Mutating a nanobody against a bacterial DUF5655 domain

The starting design is a 126-residue nanobody (VHH), and its target is a bacterial DUF5655 domain-containing protein, possibly just one domain of it. All structures and binding changes here are computed, not measured at the bench.

Target: MSNEDVVDELYSGPKADLRPIHDRVMEMVEVLGEFEIAPKKTYLSLRRKRQFAMVGPATKTRVEVGLNMKGIEPTERLILLPPGGMCNYKVNLTDPEQVDAELIAWMRTAYDSAG

Starting design: EVQLLESGGGLVQAGDSLRLSCAASGRTSSTATTGWFRQAPGKEREFVAAIIWSLGLGYYADSVKGRFTISRDNAKNTVYLQMNSLKPEDTAIYYCAAKRRGDYGLRRSVEYVSYWGQGTQVTVSS

Co-folded model of the target and the binder:
């Protein structure tokens, strides 16, 4: 089963309208460098030596980008998560235009820390 | 379908510059990334540079960073590769390559290229 098949299933039915947001995130991460994609049941895991991000349809109305990075001040947009989960920060996306320079800067920080 | 047509190749001397163009036609809105691979005689096709259409951001193989610049013209559906300070090692057939929106694999690998051009020869003499 290819990564494309997994993503097609993740963004099927009521979540299909979220696909453009997911696609924009995945286009953006191409500039970061090499990494692996590990498909999961409800999201894609983006990995180097360890997971630096996750991307998936969290609800019918938003895509969630989880990030693993240290020492970044939370904002209204960059939400610090409780310890023990798969990521320690998250960003919620409801519109492709929210995939922007601020998000790529956070994803680059996470990417650099995972190598 | 997307068709890619390269131009701008030729014979130059080491240290010279060339600009390659890749004009895209067909269903170009389905393309997320356009860029260049190259293949020297007896070698495998390798990544050179690419640009993300939506963001205008380019990225490069280490061997060409600082010498090559990728850019785009949205109105013409055209991607350019400015190649400066050319070396004999840059001699190759240069292929325009495009990745369909939604294809998520190893992003710099030939395996995940959706559309190829026919190639343009660049020869750099010493």

Numbering is sequential along each chain, with no antibody scheme. The nanobody sits mainly on a helical stretch of the target. Target E30 takes hydrogen bonds from binder T33 (CDR1) and Y59 (CDR2) and a salt bridge from K99 (CDR3), while target E27 pairs with binder S54 and R101. Binder I52 and L55 cover a nonpolar patch around target M28 and V31, and binder Y104 lies against target V7, H22, D23 and M26.

In trial 1, the binder bearing L57F is predicted to stick to the target worse than the starting design, which stays the current lead. The CDR2 leucine only grazes target V31 and I104, yet with phenylalanine the binder finds no reliable pose. A rigid ring may fit this edge poorly.

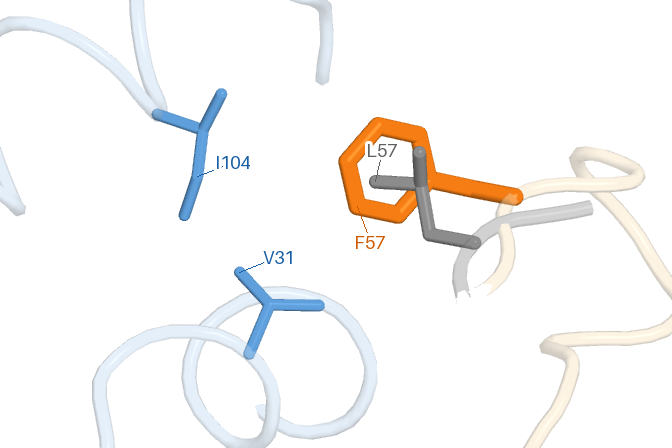
L57F near target V31 and I104, with the old side chain gray, the new one orange and target residues blue. In every panel, a dashed line is a polar contact in that particular model; the text goes by what most predictions agree on, which may be fewer bonds.

In trial 2, the binder with R108L is expected to bind more avidly than the current lead, and replaces it. The CDR3 arginine brushes target E30 and G33, the leucine only E30. The pose shifts: binder T33 and I52 gain packing on target E30, and Y104 on E27, while binder A32 leaves target E27 and both I52 and Y59 leave V31. The benefit may come from this reseating, since leucine itself adds little contact.

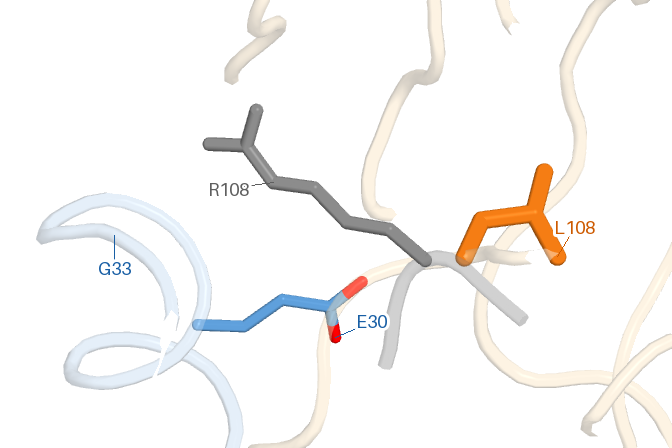
R108L beside target E30 and G33.

In trial 3, with G102Y in place, predicted binding is far weaker than for the current lead. This CDR3 glycine just reaches target E4, and tyrosine leaves no dependable pose. The loop probably needs glycine's small size or backbone freedom here.

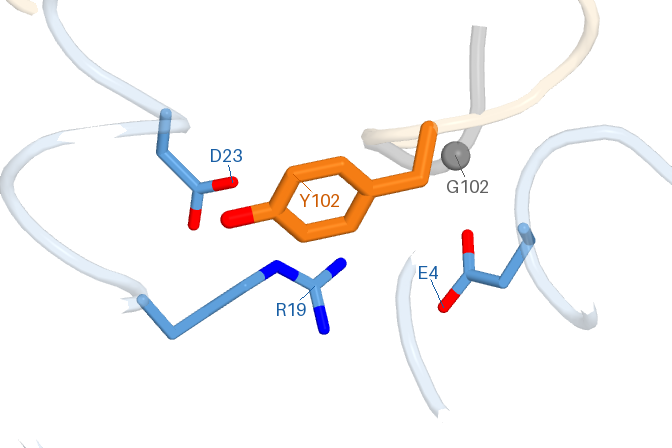
G102Y laid onto the earlier design's pose, with target E4, R19 and D23.

In trial 4, the binder bearing R101T is predicted to hold the target about as well as the current lead, which is kept. The CDR3 arginine now forms a salt bridge with target D23, whereas threonine makes no lasting contact. That ion pair seems to contribute little, as is common where water competes for the charges.

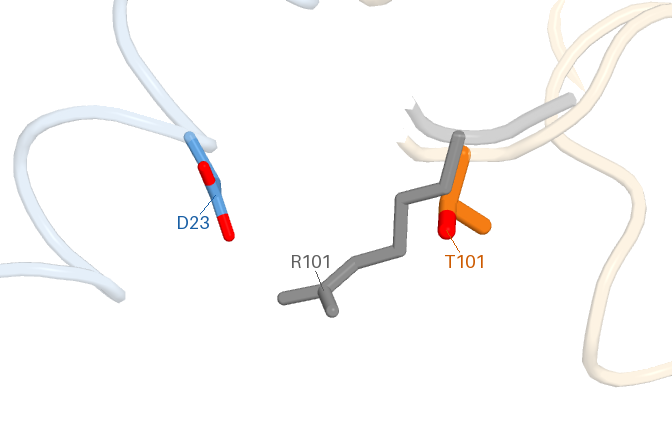
R101T near target D23.

In trial 5, the binder with L108F is expected to bind far less avidly than the current lead. Leucine only skims target E30, but phenylalanine leaves the pose uncertain. Since leucine beats both arginine and phenylalanine, a nonpolar side chain of modest size may seat CDR3 best.

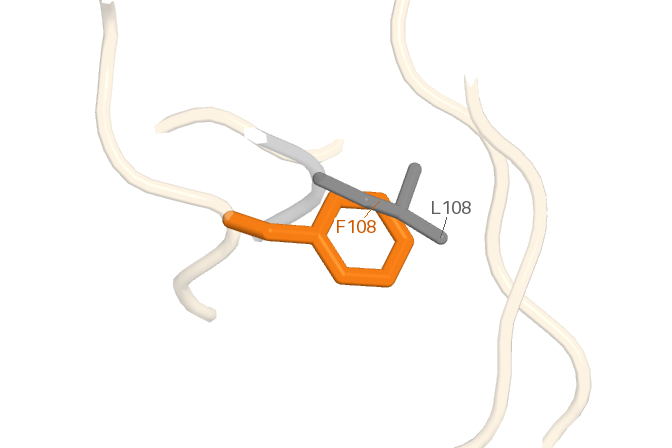
L108F, with no target residue close enough to draw.

In trial 6, with Y59R in place, modelled binding is far weaker than for the current lead. Tyrosine both hydrogen-bonds to target E30 and packs against it. Arginine could in principle pair with that glutamate, but no convincing complex emerges, suggesting that opposite charge cannot replace the fit of the ring and hydroxyl.

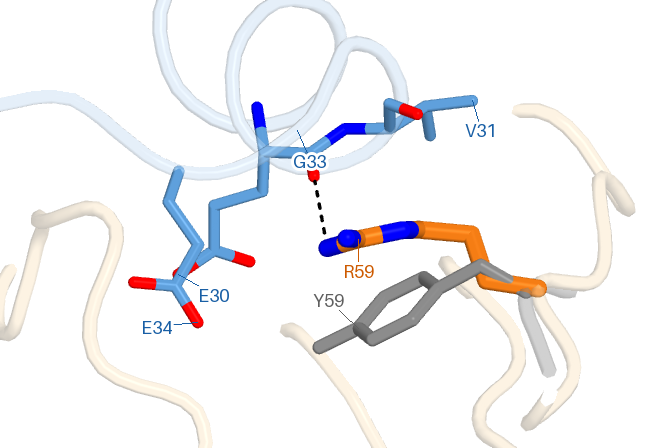
Y59R with target E30, V31, G33 and E34.

In trial 7, the binder bearing L106N is predicted to stick better than the current lead, and the mutation is carried forward. The CDR3 leucine rests on target F35 and I37, while asparagine merely brushes E30. Binder Y104 also loses target E27, and binder G105 its backbone hydrogen bond to target M26. In exchange, binder A32, I52 and S54 gain packing on target E27, V31 and R24, respectively. Releasing one hydrophobic contact may let the other loops settle against the helix.

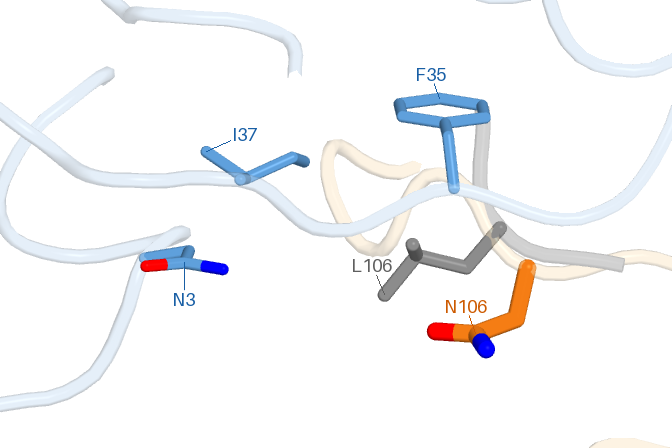
L106N with target N3, F35 and I37.

In trial 8, the binder with E111D is expected to bind about as avidly as the current lead, so glutamate stays. Neither acid makes a steady contact with the target from this CDR3 position, which fits the lack of effect.

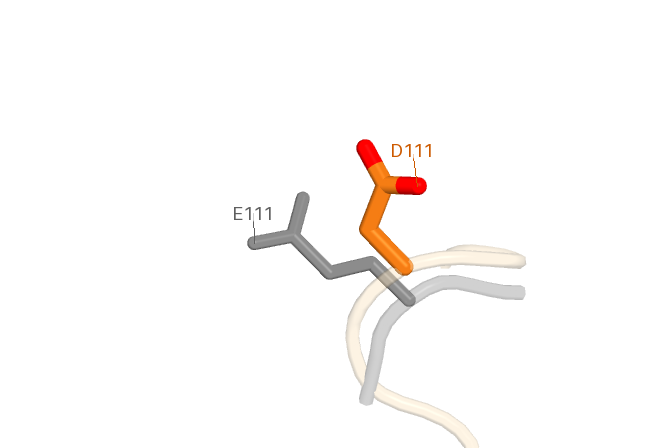
E111D, with no target residue within drawing range.

In trial 9, with L57D in place, predicted binding is far weaker than for the current lead. Binder L57 by now packs on target V31, and aspartate yields no trustworthy pose. Putting a charge against a nonpolar surface is probably costly.

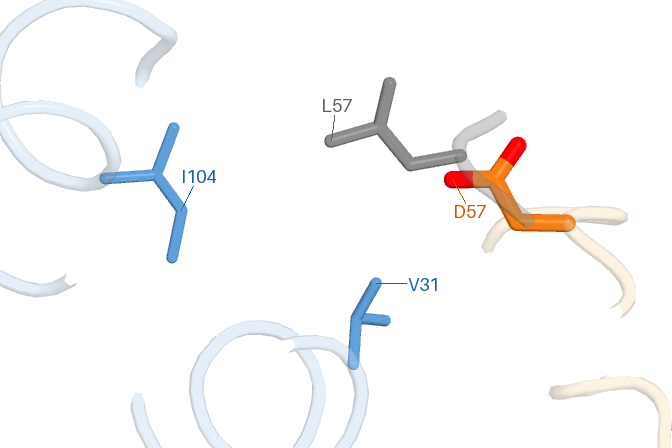
L57D near target V31 and I104.

In trial 10, the binder bearing I52V is predicted to stick better than the current lead and takes its place. Both side chains pack on target E27, E30 and V31 from CDR2, so the contacts do not explain the gain. Valine, one carbon smaller, may simply fit more comfortably.

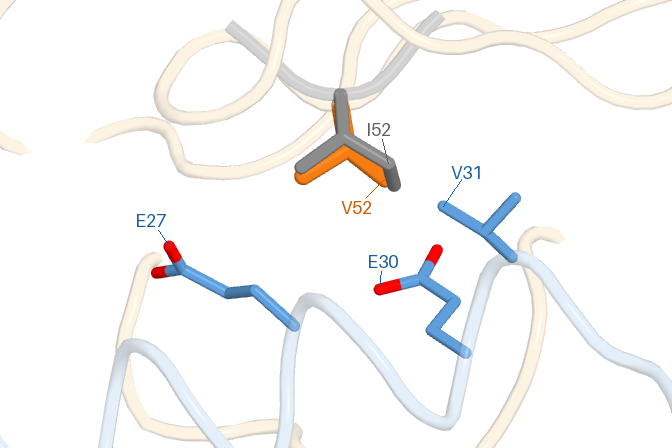
I52V against target E27, E30 and V31.

In trial 11, the binder with D103G is expected to bind more avidly and becomes the current lead. The CDR3 aspartate has no stable target contact, whereas the glycine backbone hydrogen-bonds to target H22, and binder R101 gains packing on target D23. Removing an acid near an acidic surface, and freeing the backbone, plausibly lets the loop draw closer.

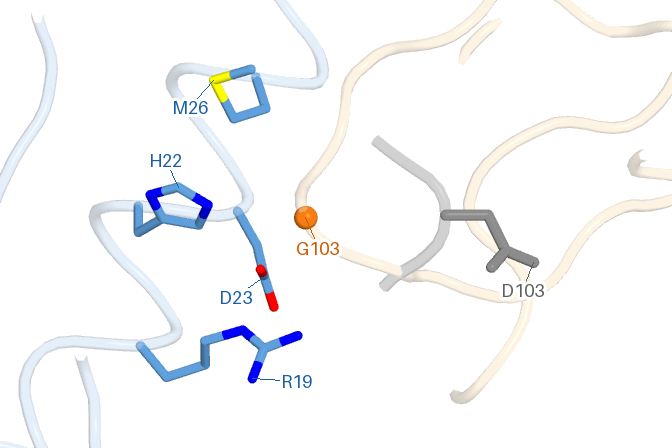
D103G, with the old binder laid onto the new pose, beside target R19, H22, D23 and M26.

In trial 12, with Y59D in place, computed binding is far weaker than for the current lead. Tyrosine's hydrogen bond and packing on target E30 give way to an unresolved pose. Aspartate may be repelled by that glutamate, but arginine also fares badly, so the loss of tyrosine itself is the likelier common cause.

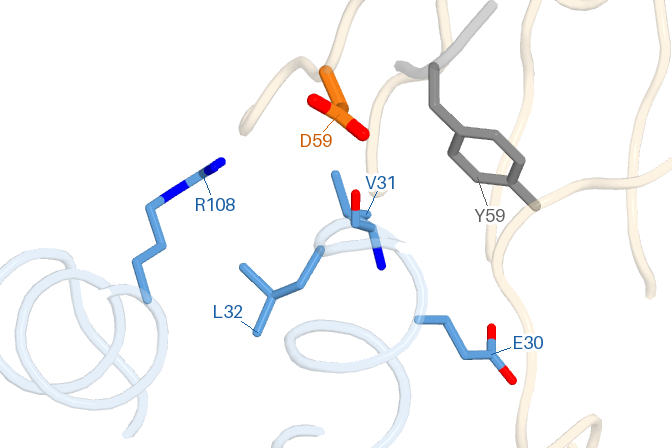
Y59D with target E30, V31, L32 and R108.

In trial 13, the binder bearing S54R is predicted to stick worse than the current lead. The CDR2 serine packs on target R24 and hydrogen-bonds to E27. Arginine keeps that packing and forms a salt bridge with E27, and binder R107 gains contact with target E34. However, the new positive charge sits close to target R24, and repulsion may outweigh the gains.

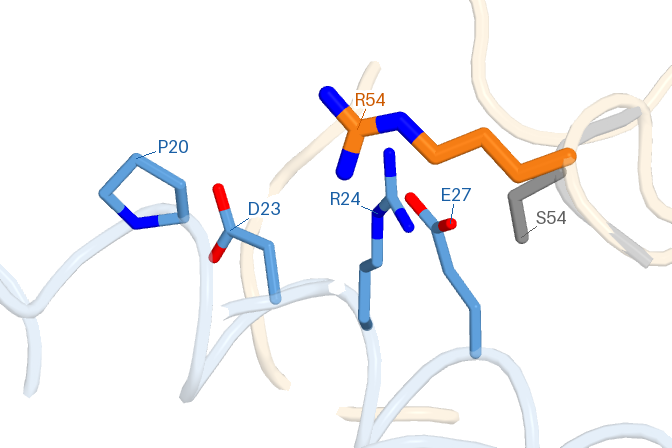
S54R among target P20, D23, R24 and E27.

In trial 14, the binder with V52Y is expected to bind far less avidly than the current lead. Valine nestles against target E27, E30 and V31, while tyrosine produces no credible docking. With valine ahead of isoleucine too, space here looks tight.

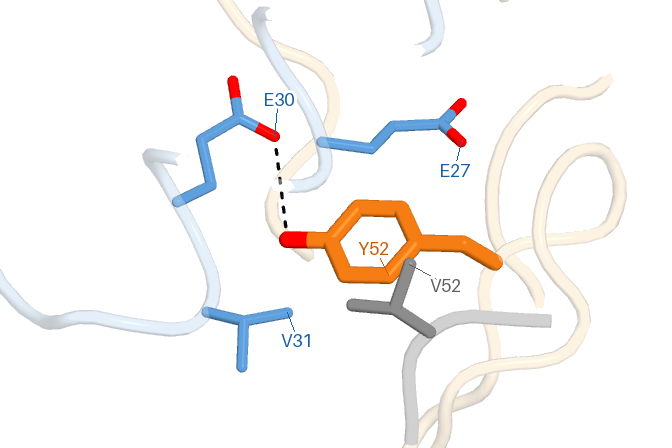
V52Y against target E27, E30 and V31.

In trial 15, with Y104L in place, predicted binding is weaker than for the current lead. This CDR3 tyrosine now packs on target N3, E4, V7 and I37 and hydrogen-bonds to the N3 backbone. Leucine keeps N3, V7 and I37 and adds L44, but loses E4 and the hydrogen bond. The site seems to reward a broad ring with a polar tip.

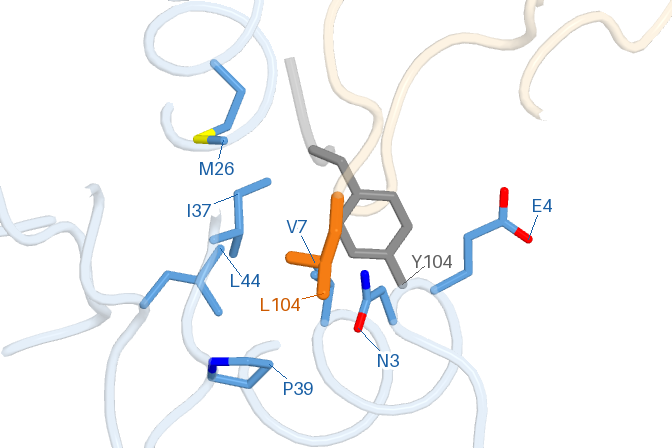
Y104L among target N3, E4, V7, I37 and L44.

In trial 16, the binder bearing R107Y is predicted to stick far worse than the current lead. The CDR3 arginine hydrogen-bonds to the backbone of target E30 and V31 and lies on G33, whereas tyrosine only packs on E34. Binder Y59 gains target V31, and binder R101 loses its packing on target D23. Arginine probably caps the free carbonyls at the helix end, which tyrosine is poorly equipped to do.

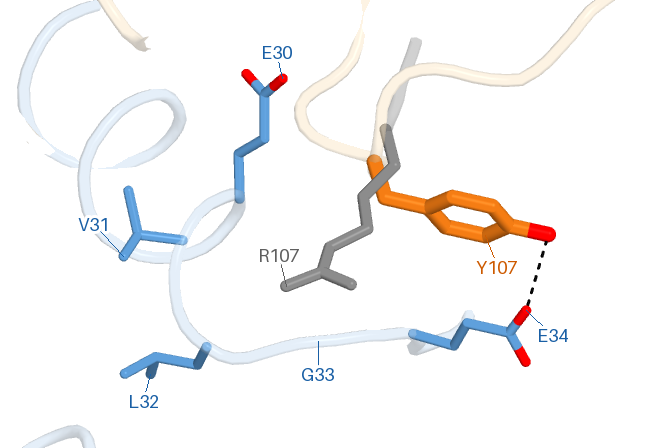
R107Y beside target E30, V31, G33 and E34.

In trial 17, the binder with Y59W is expected to bind less avidly than the current lead. Tryptophan packs on target V31, giving up tyrosine's bond and packing with E30. Binder T33 and V52 also lose packing on E30, and G103 its bond to target H22, though binder Y104 gains target M26 and R107 packs on E30. The penalty is smaller than with either charged residue, suggesting that a ring preserves part of tyrosine's role.

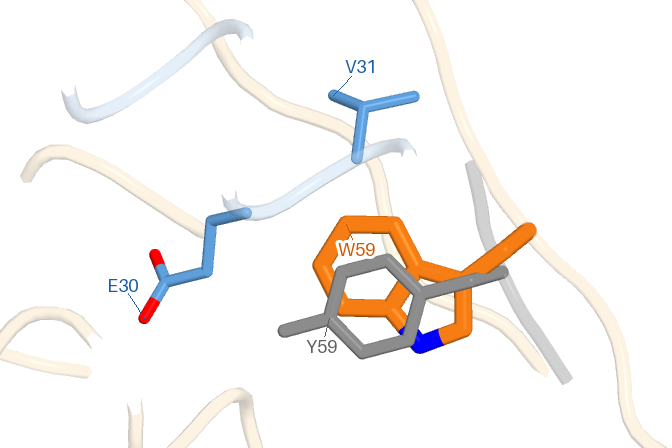
Y59W with target E30 and V31.

In trial 18, with L57R in place, modelled binding is far weaker than for the current lead. Leucine's packing on target V31 gives way to a binder with no settled placement. Both charges and an aromatic ring do worse here, pointing to a need for an aliphatic side chain.

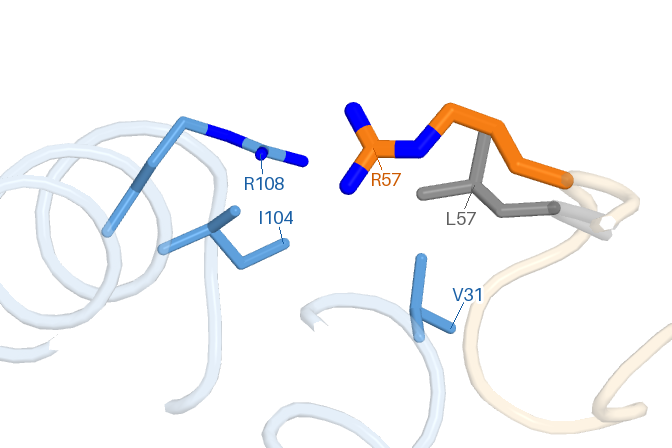
L57R laid onto the earlier design's pose, with target V31, I104 and R108.

The best design overall is the lead from trial 11, carrying I52V+D103G+L106N+R108L. It is predicted to bind far better than the starting design, with a confidently modelled interface.

Final design: EVQLLESGGGLVQAGDSLRLSCAASGRTSSTATTGWFRQAPGKEREFVAAIVWSLGLGYYADSVKGRFTISRDNAKNTVYLQMNSLKPEDTAIYYCAAKRRGGYGNRLSVEYVSYWGQGTQVTVSS

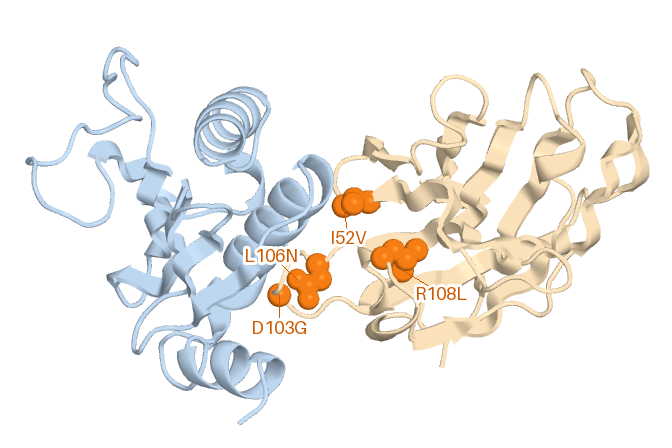
The final complex, with the target pale blue, the binder pale orange and side chains that differ from the start as orange spheres.

The predictions favor a binder centered on target E27, E30 and V31. Target E30 is held by binder T33, K99 and especially Y59, whose ring and hydroxyl no tested replacement matches. Target E27 pairs with binder S54 and R101, though the latter appears replaceable. The helix's nonpolar surface suits aliphatic residues: valine at binder position 52, and leucines at 57 and, untested, 55.

In CDR3, the models prefer glycines at 102 and 103, whose backbones bond to target R19 and H22, tyrosine at 104 for the patch around target N3, V7 and I37, and arginine at 107 for the backbone at the helix end. Asparagine at 106 and leucine at 108 appear to help indirectly, through how the binder sits. The predictions argue against aromatic rings at binder positions 52, 57, 102, 107 and 108, either charge at 57 or 59, and a positive charge at 54 next to target R24.